The surface covered by the binder runs across helices, strands and loops of the target, and it mixes acidic side chains with oily patches and a few basic groups. The target is a CDI immunity protein domain-containing protein from the Bacillota, and the binder is an antibody Fv, one heavy and one light variable domain. No laboratory binding data enter this account: structures and outcomes alike are computed, and whether any of these designs truly binds is unknown. Residues are counted straight along each chain as shown, not by an antibody numbering scheme. The prefixes H: and L: mark the binder's heavy and light chains; residues without a prefix belong to the target.

Target sequence: MMSFEQVIDIFGDYLALDTEMEVCKSRYGYIRVEFHGTGELPGYCSGMVCHTPKELFDLLLSDYESYLEIQRTKGCRNVTEEDKNEIAALCQSHLERWEKGNAR
Starting design: VH: QVQLQQPGAELVRPGASVKLSCKASGYNFKYKHMNWFKQRPDQGLEWIGRIIAYNDVTHYNQKFKDKAILTVDRSSSTAYMQLSSLTSEDSAVYYCTRLQKSPYSGGYLFYWGQGTSVTVSS VL: DVVMTQTPLSLPVSLGDQASISCRSSQTLQNPKGNNSLHWYLQKPGQSPKLLIYKASNRASGVPDRFSGSGSGTDFTLKISRVEAEDLGVYFCSQGLNLPYTFGGGTKLEIK

Here is the predicted structure of the unmutated complex.
């Protein structure tokens, strides 16, 4: 069973690139993922609570997928099959590390 | 393909409530934000608010905080907006849109539903 | 709220004409990194809005190069070099820098 720290390590590459989000540890034993807001309040405007490493993995995988999509499309076109294939390949390596880490 | 499906029209009476639906497909609904807009012919587009499908957190335009309630049903990938105490001022087309949560979006909107025309009449 | 003012409200044209639409905001739309969160949409009759230009000057995918956006800060312009029948409809500018997101009142591009 993987720890929160092991999940963060899986996404070390993504977390180094996306400067508009942060993974924050709570002293109460959960993880909060903070996202940079838009509008009048600079800094983080919403966050998601993860009570288990599985919740954190699912959240980070989805955020990583979205980040890759925006880098390729700029949010102004639909993804192509090439986009889907490239994004899936990058996400697959993270999924495989998760699966390997839980098989032990 | 991202798709946002809305019913075409709703006819309602003054004072009643209506619950508008927006069925999403082609993306991971749980991890994206759904936005809602109101459009009247002479008033342009107005942002009503957004809901984060993961945790039901909402943010409202202050103008609409007592008019609209945003909810989601994650199992059916459907977002809802309930409008209450309807008056003729609520007659409009209502759109759902998906906004990227990433700052790279810059607040521009590519993914739109087809809109629901709400008509409030006696 | 950031007020977005479009001019003109109606723009009658002949096919093949040049068209120019102005959008002015009550506050700067330029963020500290220099990007302008000003966007242009076209709404054809019976359809939802479609993104044309994002961040003042960038064409969305599939948008013809006869569309161009320019401007910075508070004053922005959309130009269409040769109007075609498919370009007719209502154009909106919007700002995405501050909540609530706000839109201009629209410019109807129509045949003379």
């Amino acid at each position: 069973m993987m720890s929160f720290e092991q999940v963060i390590d899986i996404f070390g590459d993504y977390l180094a690139l996306d400067t508009e989000m942060e993974v924050c540890k709570s002293r109460y034993g959960y993880i909060r993922v903070e996202f940079h807001g838009t509008g009048e309040l600079p800094g983080y405007c919403s966050g998601m609570v993860c009570h288990t490493p599985k919740e954190l993995f699912d959240l980070l995988l989805s955020d990583y997928e979205s980040y890759l999509e925006i880098q390729r499309t700029k949010g102004c076109r639909n993804v192509t099959e090439e986009d889907k294939n490239e994004i899936a390949a990058l996400c697959q390596s993270h999924l495989e590390r998760w699966e390997k880490g839980n098989a032990r | 393909q991202v798709q946002l499906q809305q019913p075409g029209a709703e006819l309602v009476r003054p004072g009643a409530s209506v619950k508008l639906s927006c069925k999403a497909s082609g993306y991971n609904f749980k991890y994206k934000h759904m936005n809602w807009f109101k459009q009247r012919p002479d008033q342009g587009l107005e942002w009503i608010g957004r809901i984060i499908a993961y945790n039901d957190v909402t943010h409202y335009n202050q103008k609409f905080k007592d008019k609209a309630i945003l909810t989601v049903d994650r199992s059916s990938s459907t977002a809802y907006m309930q409008l209450s105490s309807l008056t003729s001022e609520d007659s409009a087309v209502y759109y759902c849109t998906r906004l990227q949560k990433s700052p790279y979006s810059g607040g521009y909107l590519f993914y739109w539903g087809q809109g629901t025309s709400v008509t409030v009449s006696s | 709220d950031v007020v977005m003012t479009q001019t003109p409200l109606s723009l009658p044209v002949s096919l093949g004409d040049q068209a120019s639409i102005s959008c002015r905001s009550s506050q700067t739309l330029q963020n500290p990194k220099g990007n302008n969160s000003l966007h242009w949409y076209l709404q054809k009759p019976g359809q939802s809005p479609k993104l044309l230009i994002y961040k003042a000057s960038n064409r969305a995918s599939g948008v013809p190069d006869r569309f161009s956006g320019s401007g910075s800060g508070t004053d922005f312009t959309l130009k269409i070099s040769r109007v075609e029948a498919e370009d007719l409809g209502v154009y909106f500018c919007s700002q995405g820098l501050n909540l609530p997101y706000t839109f201009g009142g629209g410019t109807k591009l129509e045949i003379k």

In the starting model, H:Tyr31 in CDR-H1 packed against the helix residues Asp58, Leu59 and Ser62, and its neighbor H:Lys32 hydrogen-bonded to Ser66. H:Tyr54 in CDR-H2 lay on Met48, in a strand. CDR-H3 supplied a salt bridge from H:Arg98 to Glu69 and packing by H:Gln100 on Ile70, H:Tyr108 on Lys74 and Gly75, and H:Phe110 on Cys76, Arg77 and Asn78. From the light chain, L:Leu51, L:Tyr54 and L:Ser61 gathered around Cys76. This design was the first lead.

One candidate combined three CDR-H3 replacements: H:Ser102 to Gln, H:Pro103 to Ser and H:Phe110 to Lys. The old Ser102 and Pro103 had no lasting contact with the target, whereas Phe110 packed on Cys76, Arg77 and Asn78. The candidate ranked worse in silico than the current lead, which was kept. The model gave no reliable placement from which to read new contacts. Exchanging an aromatic ring for a positive charge near Arg77 may have hurt, but the three changes were not separated here.

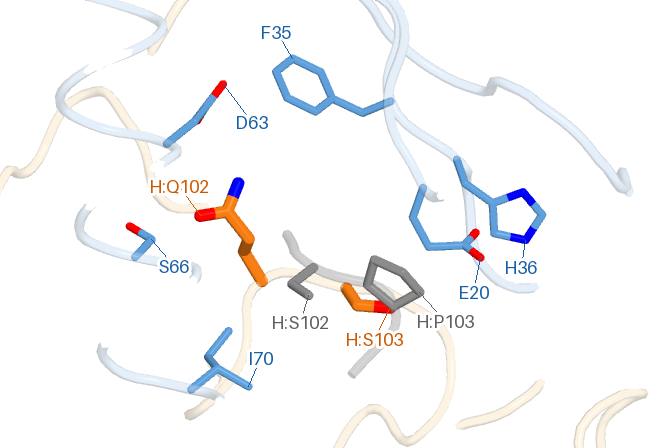
H:Pro103 to Ser and H:Ser102 to Gln, laid onto the earlier design's pose, near target residues Asp63, Ser66 and Ile70; old side chains are gray, new ones orange and the target's blue. Throughout, dashed lines are the polar contacts of just the one model drawn; only those that persist from model to model count as bonds in the text.

The next candidate carried H:Phe110 to Leu and H:Tyr111 to Ala in CDR-H3, with L:Asn98 to Asp in CDR-L3. Phe110 held the packing just described; Tyr111 only grazed Glu69, Arg77 and Asn78, and L:Asn98 grazed Gly39. Computed binding went down, and the lead stayed. The variant's pose was too uncertain to show what replaced those contacts. Losing two aromatic rings beside Arg77 is a plausible cause, though not an isolated one.

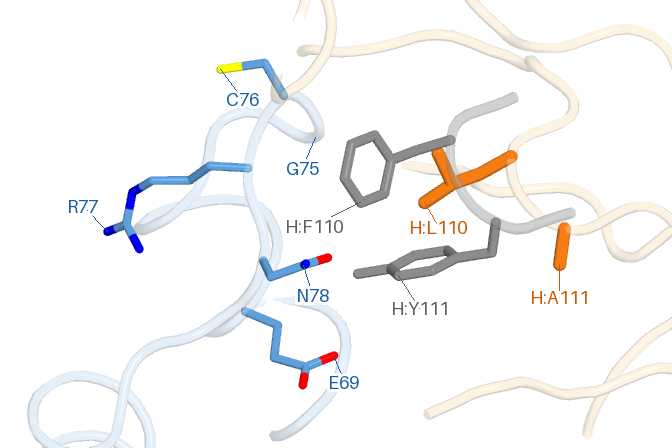
H:Phe110 to Leu and H:Tyr111 to Ala, near target residues Cys76, Arg77 and Asn78.

A single replacement followed in CDR-L2, L:Ala60 to Phe, where the small alanine lightly touched Cys76. The candidate underperformed the lead in silico and was set aside. Its interface could not be modelled with confidence; the likeliest reason is size, a bulky ring taking the place of a methyl group close to the target.

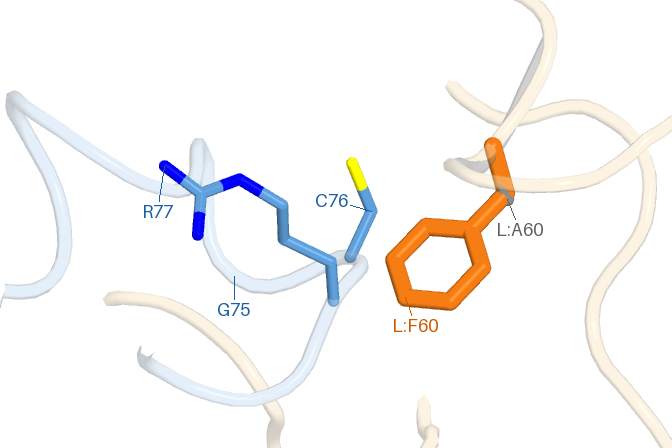
L:Ala60 to Phe, laid onto the earlier design's pose, near target residues Gly75, Cys76 and Arg77.

H:Tyr111 to Gln was then joined with two CDR-L3 replacements, L:Leu97 to Asp and L:Asn98 to Gly. All three old residues made only light contact: Tyr111 with Glu69, Arg77 and Asn78, Leu97 with Thr38 and Gly39, and Asn98 with Gly39. The candidate was predicted to bind worse, and the lead was unchanged. No trustworthy new contacts emerged. An added negative charge near Glu40 might be unfavorable, but the set leaves the cause open.

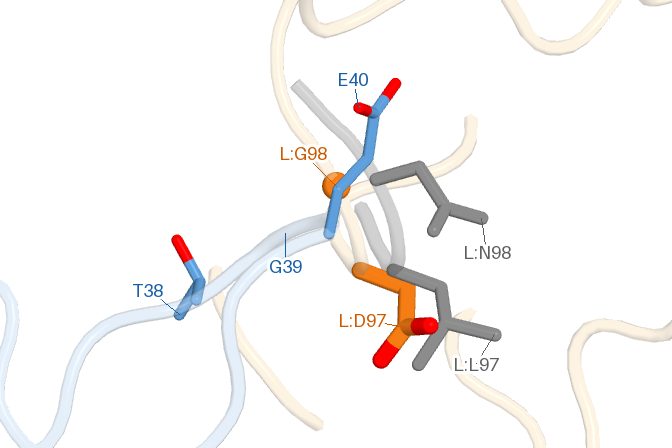
L:Leu97 to Asp and L:Asn98 to Gly, laid onto the earlier design's pose, near target residues Thr38, Gly39 and Glu40.

Another candidate took H:Lys32 to His in CDR-H1 with H:Gln100 to Tyr and H:Ser105 to Pro in CDR-H3. Lys32 hydrogen-bonded to Ser66, Gln100 packed on Ile70, and Ser105 made no steady contact. This one ranked better and became the current lead, carrying all three replacements. The binder shifted on the target: Tyr100 now packed on Glu69, Ile70 and Gly75, and Pro105 on Glu20, while His32 merely brushed Ser66 and the H:Arg98 salt bridge with Glu69 was lost. The broader aromatic surface of Tyr100 over Ile70 probably helped, though credit cannot be divided.

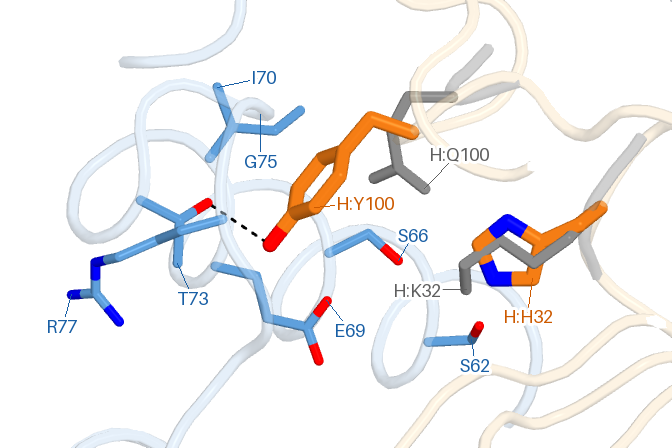
H:Gln100 to Tyr and H:Lys32 to His, near target residues Ser66, Glu69, Ile70 and Gly75.

On this lead, H:Tyr54 to Lys in CDR-H2 was combined with L:Lys33 to Arg in CDR-L1 and L:Leu99 to Asn in CDR-L3. Tyr54 packed on Met48; L:Lys33 hydrogen-bonded to Thr19 and formed a salt bridge with Glu20; L:Leu99 had no stable contact. The candidate ranked far worse and was dropped, with no dependable pose to compare. Since L:Arg33 keeps the positive charge, suspicion falls on placing lysine's charge against oily Met48, but this remains an inference.

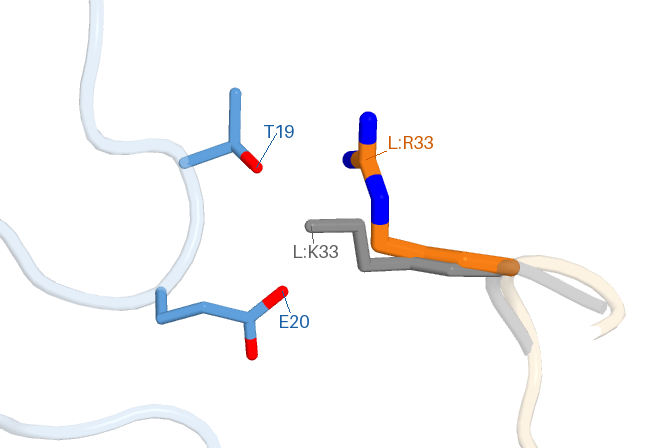
L:Lys33 to Arg, laid onto the earlier design's pose, near target residues Thr19 and Glu20.

L:Ala60 to Phe was tried again, now on the new lead, where Ala60 still lightly touched Cys76. Again the computed binding went down, and alanine stayed. The placement was once more unclear, and excess bulk remains the simplest explanation.

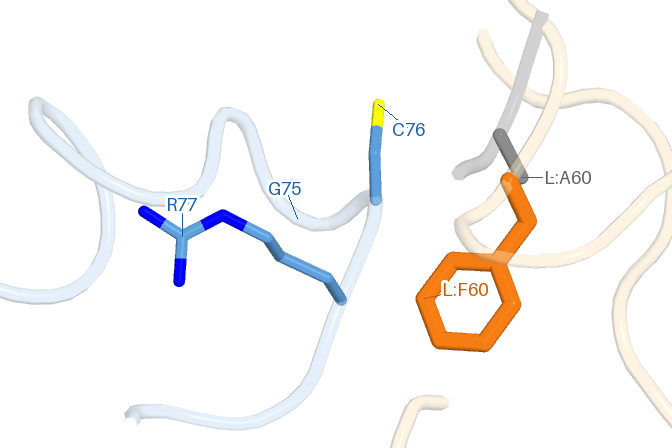
L:Ala60 to Phe, near target residues Gly75, Cys76 and Arg77.

Three heavy-chain replacements came next: H:Tyr54 to His, H:Tyr100 to Gly and H:Phe110 to Tyr. Tyr54 packed on Met48, Tyr100 on Glu69, Ile70 and Gly75, and Phe110 on Cys76 and Arg77. The set underperformed in silico, and the lead held its place. New contacts could not be assigned reliably. Glycine has no side chain with which to cover Ile70, a likely part of the loss, but the other two changes may also have contributed.

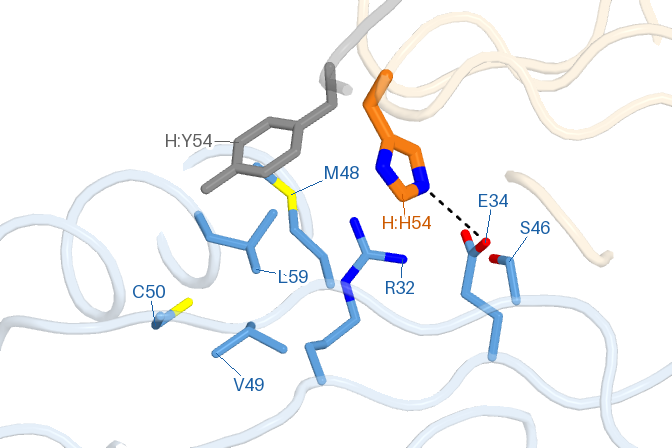
H:Tyr54 to His, near target residues Met48, Val49 and Leu59.

The following candidate changed H:Lys101 to Ile and H:Pro103 to Ser in CDR-H3, and L:Asn98 to Gln in CDR-L3. Lys101 grazed Asp63 and Ile70; the other two had no steady partner. It ranked far better and became the current lead with all three replacements. Ile101 packed on Arg32 and Met48, Ser103 on Tyr67 and Ile70, and the unchanged H:Ser102 now reached Asp63. L:Gln98 only skimmed Gly39 and Leu41, and Tyr100 lost Gly75. An uncharged, oily side chain should suit Met48 better than lysine, although the trio was never split.

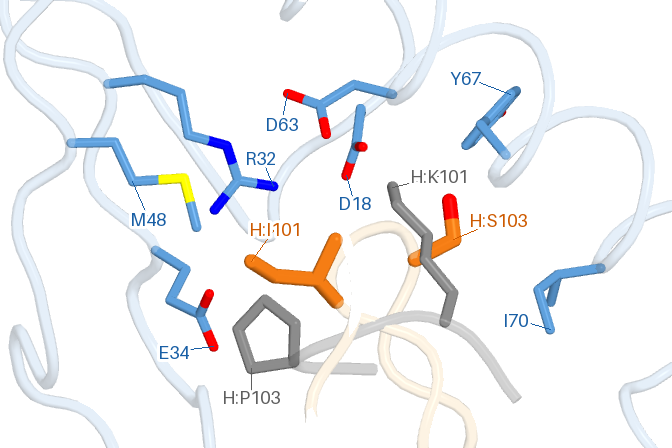
H:Lys101 to Ile and H:Pro103 to Ser, near target residues Arg32, Met48, Asp63, Tyr67 and Ile70.

H:Ser102 to Gln was then made alone. Ser102's side chain hydrogen-bonded to the backbone of Asp63 and packed against that residue. The candidate outperformed the lead in silico and replaced it. Gln102 kept the bond to the Asp63 backbone, added one to Ser66 and packed on Ile70. Elsewhere H:Asn28 gained a hydrogen bond to Glu65, H:Ile52 packed on Met48, and the backbone of H:Ser103 bonded to Glu34; H:Asn55 lost its bond to the Gly47 backbone, and H:Tyr111 its bond to Asn78. Glutamine's greater length, with its polar end intact, probably explains the gain.

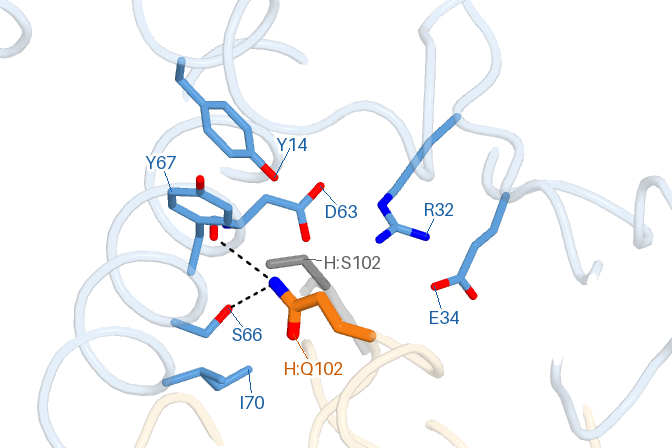
H:Ser102 to Gln, near target residues Asp63, Ser66 and Ile70.

A light-chain set changed L:Pro32 to Leu in CDR-L1, and L:Leu99 to Tyr and L:Tyr101 to Phe in CDR-L3. Pro32 lightly met Gly37 and Thr38, Leu99 packed on Glu40, and Tyr101 grazed Glu40. The candidate ranked about level with the lead, which was retained. Leu32 packed on Thr38 and Phe101 on Leu41, while Tyr99 only touched Leu41 and H:Ile52 let go of Met48. Gains and losses may simply have offset one another.

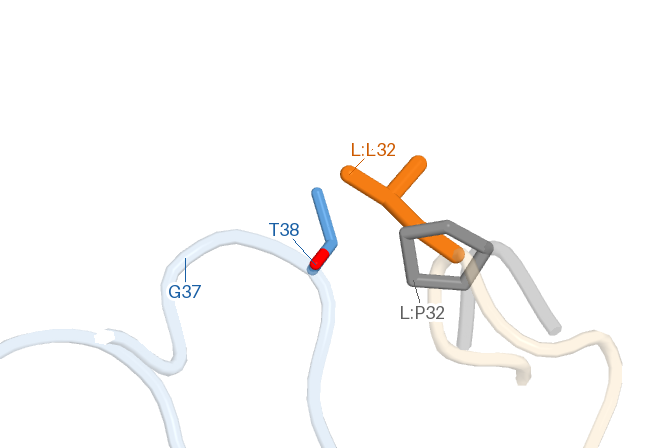
L:Pro32 to Leu, near target residues Gly37 and Thr38.

H:Pro105 to Ala, in CDR-H3, was tested alone; in the lead this proline packed on Ile70. The candidate ranked far worse, so proline stayed. Ala105 made no steady contact, and three more distant ones vanished: H:Asn28 with Glu65, H:Tyr31 with Asp58 and H:Ile52 with Met48. Alanine offers less nonpolar surface to Ile70, and perhaps less restraint on the loop.

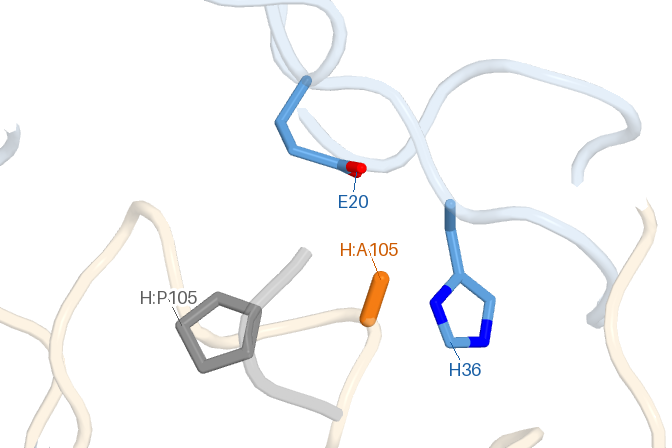
H:Pro105 to Ala, with the old binder laid onto the new pose, near target residues Glu20 and His36.

The next set was H:Tyr31 to Phe, H:Tyr54 to Arg and L:Ala60 to Val. Tyr31 packed on Asp58, Leu59 and Ser62; Tyr54 packed on Met48, Val49 and Leu59 and hydrogen-bonded to the Val49 backbone; L:Ala60 packed on Cys76. Predicted binding was far worse, and nothing was carried forward. Phe31 moved to Ser62 and Glu65, L:Val60 stayed on Cys76, and Arg54 gained a salt bridge with Asp63. That bridge evidently did not compensate for what went missing, including H:Asn28 to Glu65 and H:Ile52 on Met48. The contacts do not say which replacement was to blame.

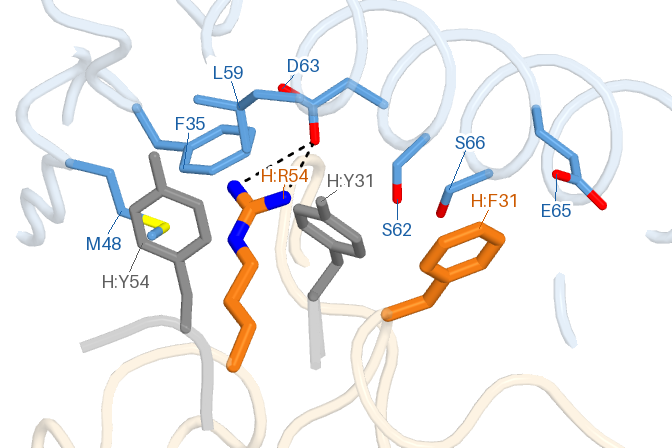
H:Tyr54 to Arg and H:Tyr31 to Phe, near target residues Met48, Leu59, Ser62, Asp63 and Glu65.

H:His32 to Lys, H:Tyr100 to Gln and H:Gln102 to Arg were then combined. His32 grazed Ser62 and Ser66; Tyr100 packed on Ser66, Glu69 and Ile70 and hydrogen-bonded to Glu69; Gln102 held Asp63, Ser66 and Ile70. The candidate ranked far worse than the lead, which remained. The pose moved. Lys32 bonded to Ser66, Gln100 to Thr73, and Arg102 formed salt bridges with Asp18 and Asp63 but sat close to Arg32. Repulsion between those like charges may have contributed, yet the contact list alone does not account for so large a drop.

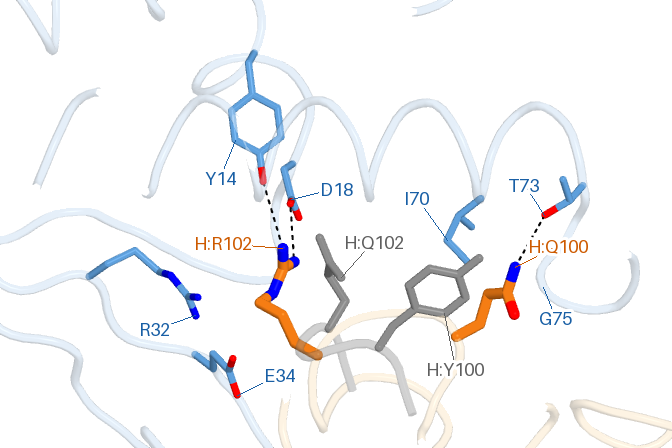
H:Gln102 to Arg and H:Tyr100 to Gln, near target residues Asp18, Arg32, Glu34, Ile70 and Thr73.

Another set paired H:Arg50 to His in CDR-H2 with H:Tyr104 to Glu in CDR-H3 and L:Leu97 to Phe in CDR-L3. Arg50 formed a salt bridge with Glu40, Tyr104 packed on Glu20 and Ile70, and Leu97 grazed Thr38, Gly39 and Glu40. Computed binding went down sharply, and the lead stood. None of the three new residues held a steady contact. Losing the bridge to Glu40 while bringing a negative charge toward Glu20 offers a reasonable, if shared, explanation.

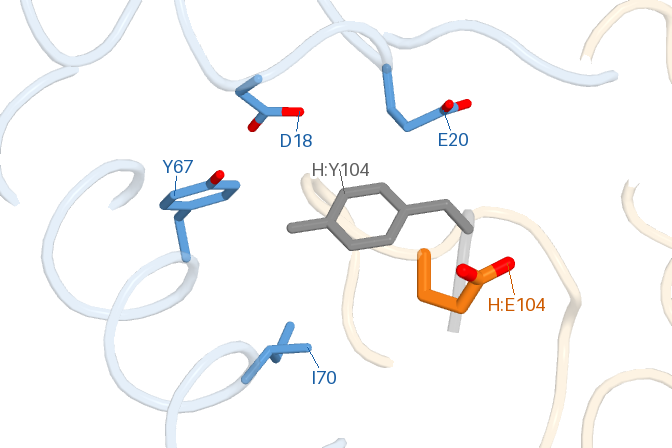
H:Tyr104 to Glu, near target residues Asp18, Glu20, Tyr67 and Ile70.

H:Phe110 to Lys was also made on its own, with Phe110 packing on Cys76 and Arg77 in the lead. The candidate was predicted to bind far worse and was rejected. No reliable contacts could be read for Lys110; a positive charge near Arg77, in place of an aromatic ring, is the probable fault.

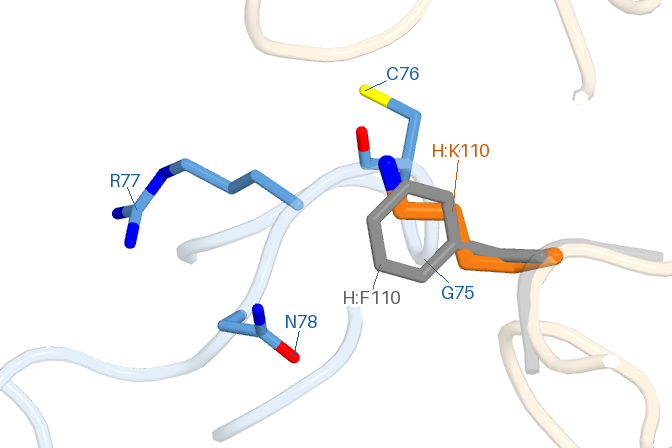
H:Phe110 to Lys, laid onto the earlier design's pose, near target residues Cys76, Arg77 and Asn78.

The best design overall was therefore the lead that emerged from H:Ser102 to Gln. It also carried H:Lys32 to His, H:Gln100 to Tyr, H:Lys101 to Ile, H:Pro103 to Ser, H:Ser105 to Pro and L:Asn98 to Gln, and it ranked far better than the starting design.

Final design: VH: QVQLQQPGAELVRPGASVKLSCKASGYNFKYHHMNWFKQRPDQGLEWIGRIIAYNDVTHYNQKFKDKAILTVDRSSSTAYMQLSSLTSEDSAVYYCTRLYIQSYPGGYLFYWGQGTSVTVSS VL: DVVMTQTPLSLPVSLGDQASISCRSSQTLQNPKGNNSLHWYLQKPGQSPKLLIYKASNRASGVPDRFSGSGSGTDFTLKISRVEAEDLGVYFCSQGLQLPYTFGGGTKLEIK

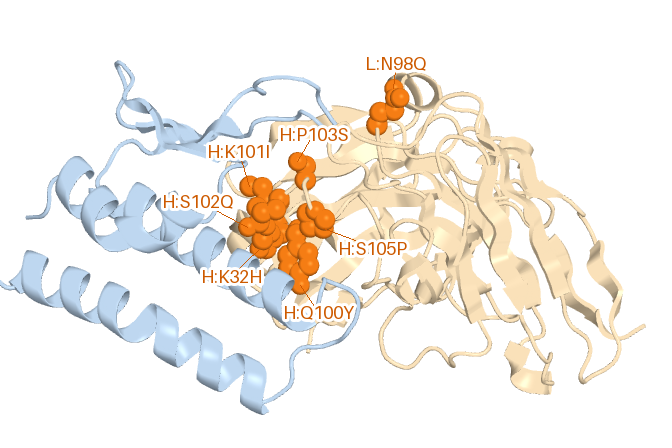
The whole final complex, with the target pale blue, the binder pale orange and the side chains that differ from the start shown as orange spheres.

Taken together, the predictions favor a binder that leads with CDR-H3. The clearest lessons come from replacements made alone. Position H:102 favors glutamine, long and polar enough to engage Asp63 and Ser66 while covering Ile70; arginine there fell in a mixed set. H:105 favors proline against Ile70 over alanine. H:110 favors phenylalanine over Cys76 and Arg77: lysine failed alone, while leucine and tyrosine fared badly only in company. L:60 favors a small alanine beside Cys76, since phenylalanine ranked worse on two different leads.

Other lessons are less certain because changes came together. An aromatic tyrosine at H:100, over Ile70 and Glu69, and an oily isoleucine at H:101, against Met48, arrived in sets that ranked better. Tyrosine at H:54, beside Met48, Val49 and Leu59, outlasted sets bringing lysine, histidine or arginine. H:Arg50 facing Glu40 and H:Tyr104 on Glu20 and Ile70 also appear worth keeping. The edge of the light chain near Thr38 and Leu41 seems more forgiving, as one set of changes there made little difference. What the predictions advise against is positive charge near Arg77 or Arg32, negative charge near Glu20, bulk beside Cys76, and trading oily or aromatic cover for a new salt bridge.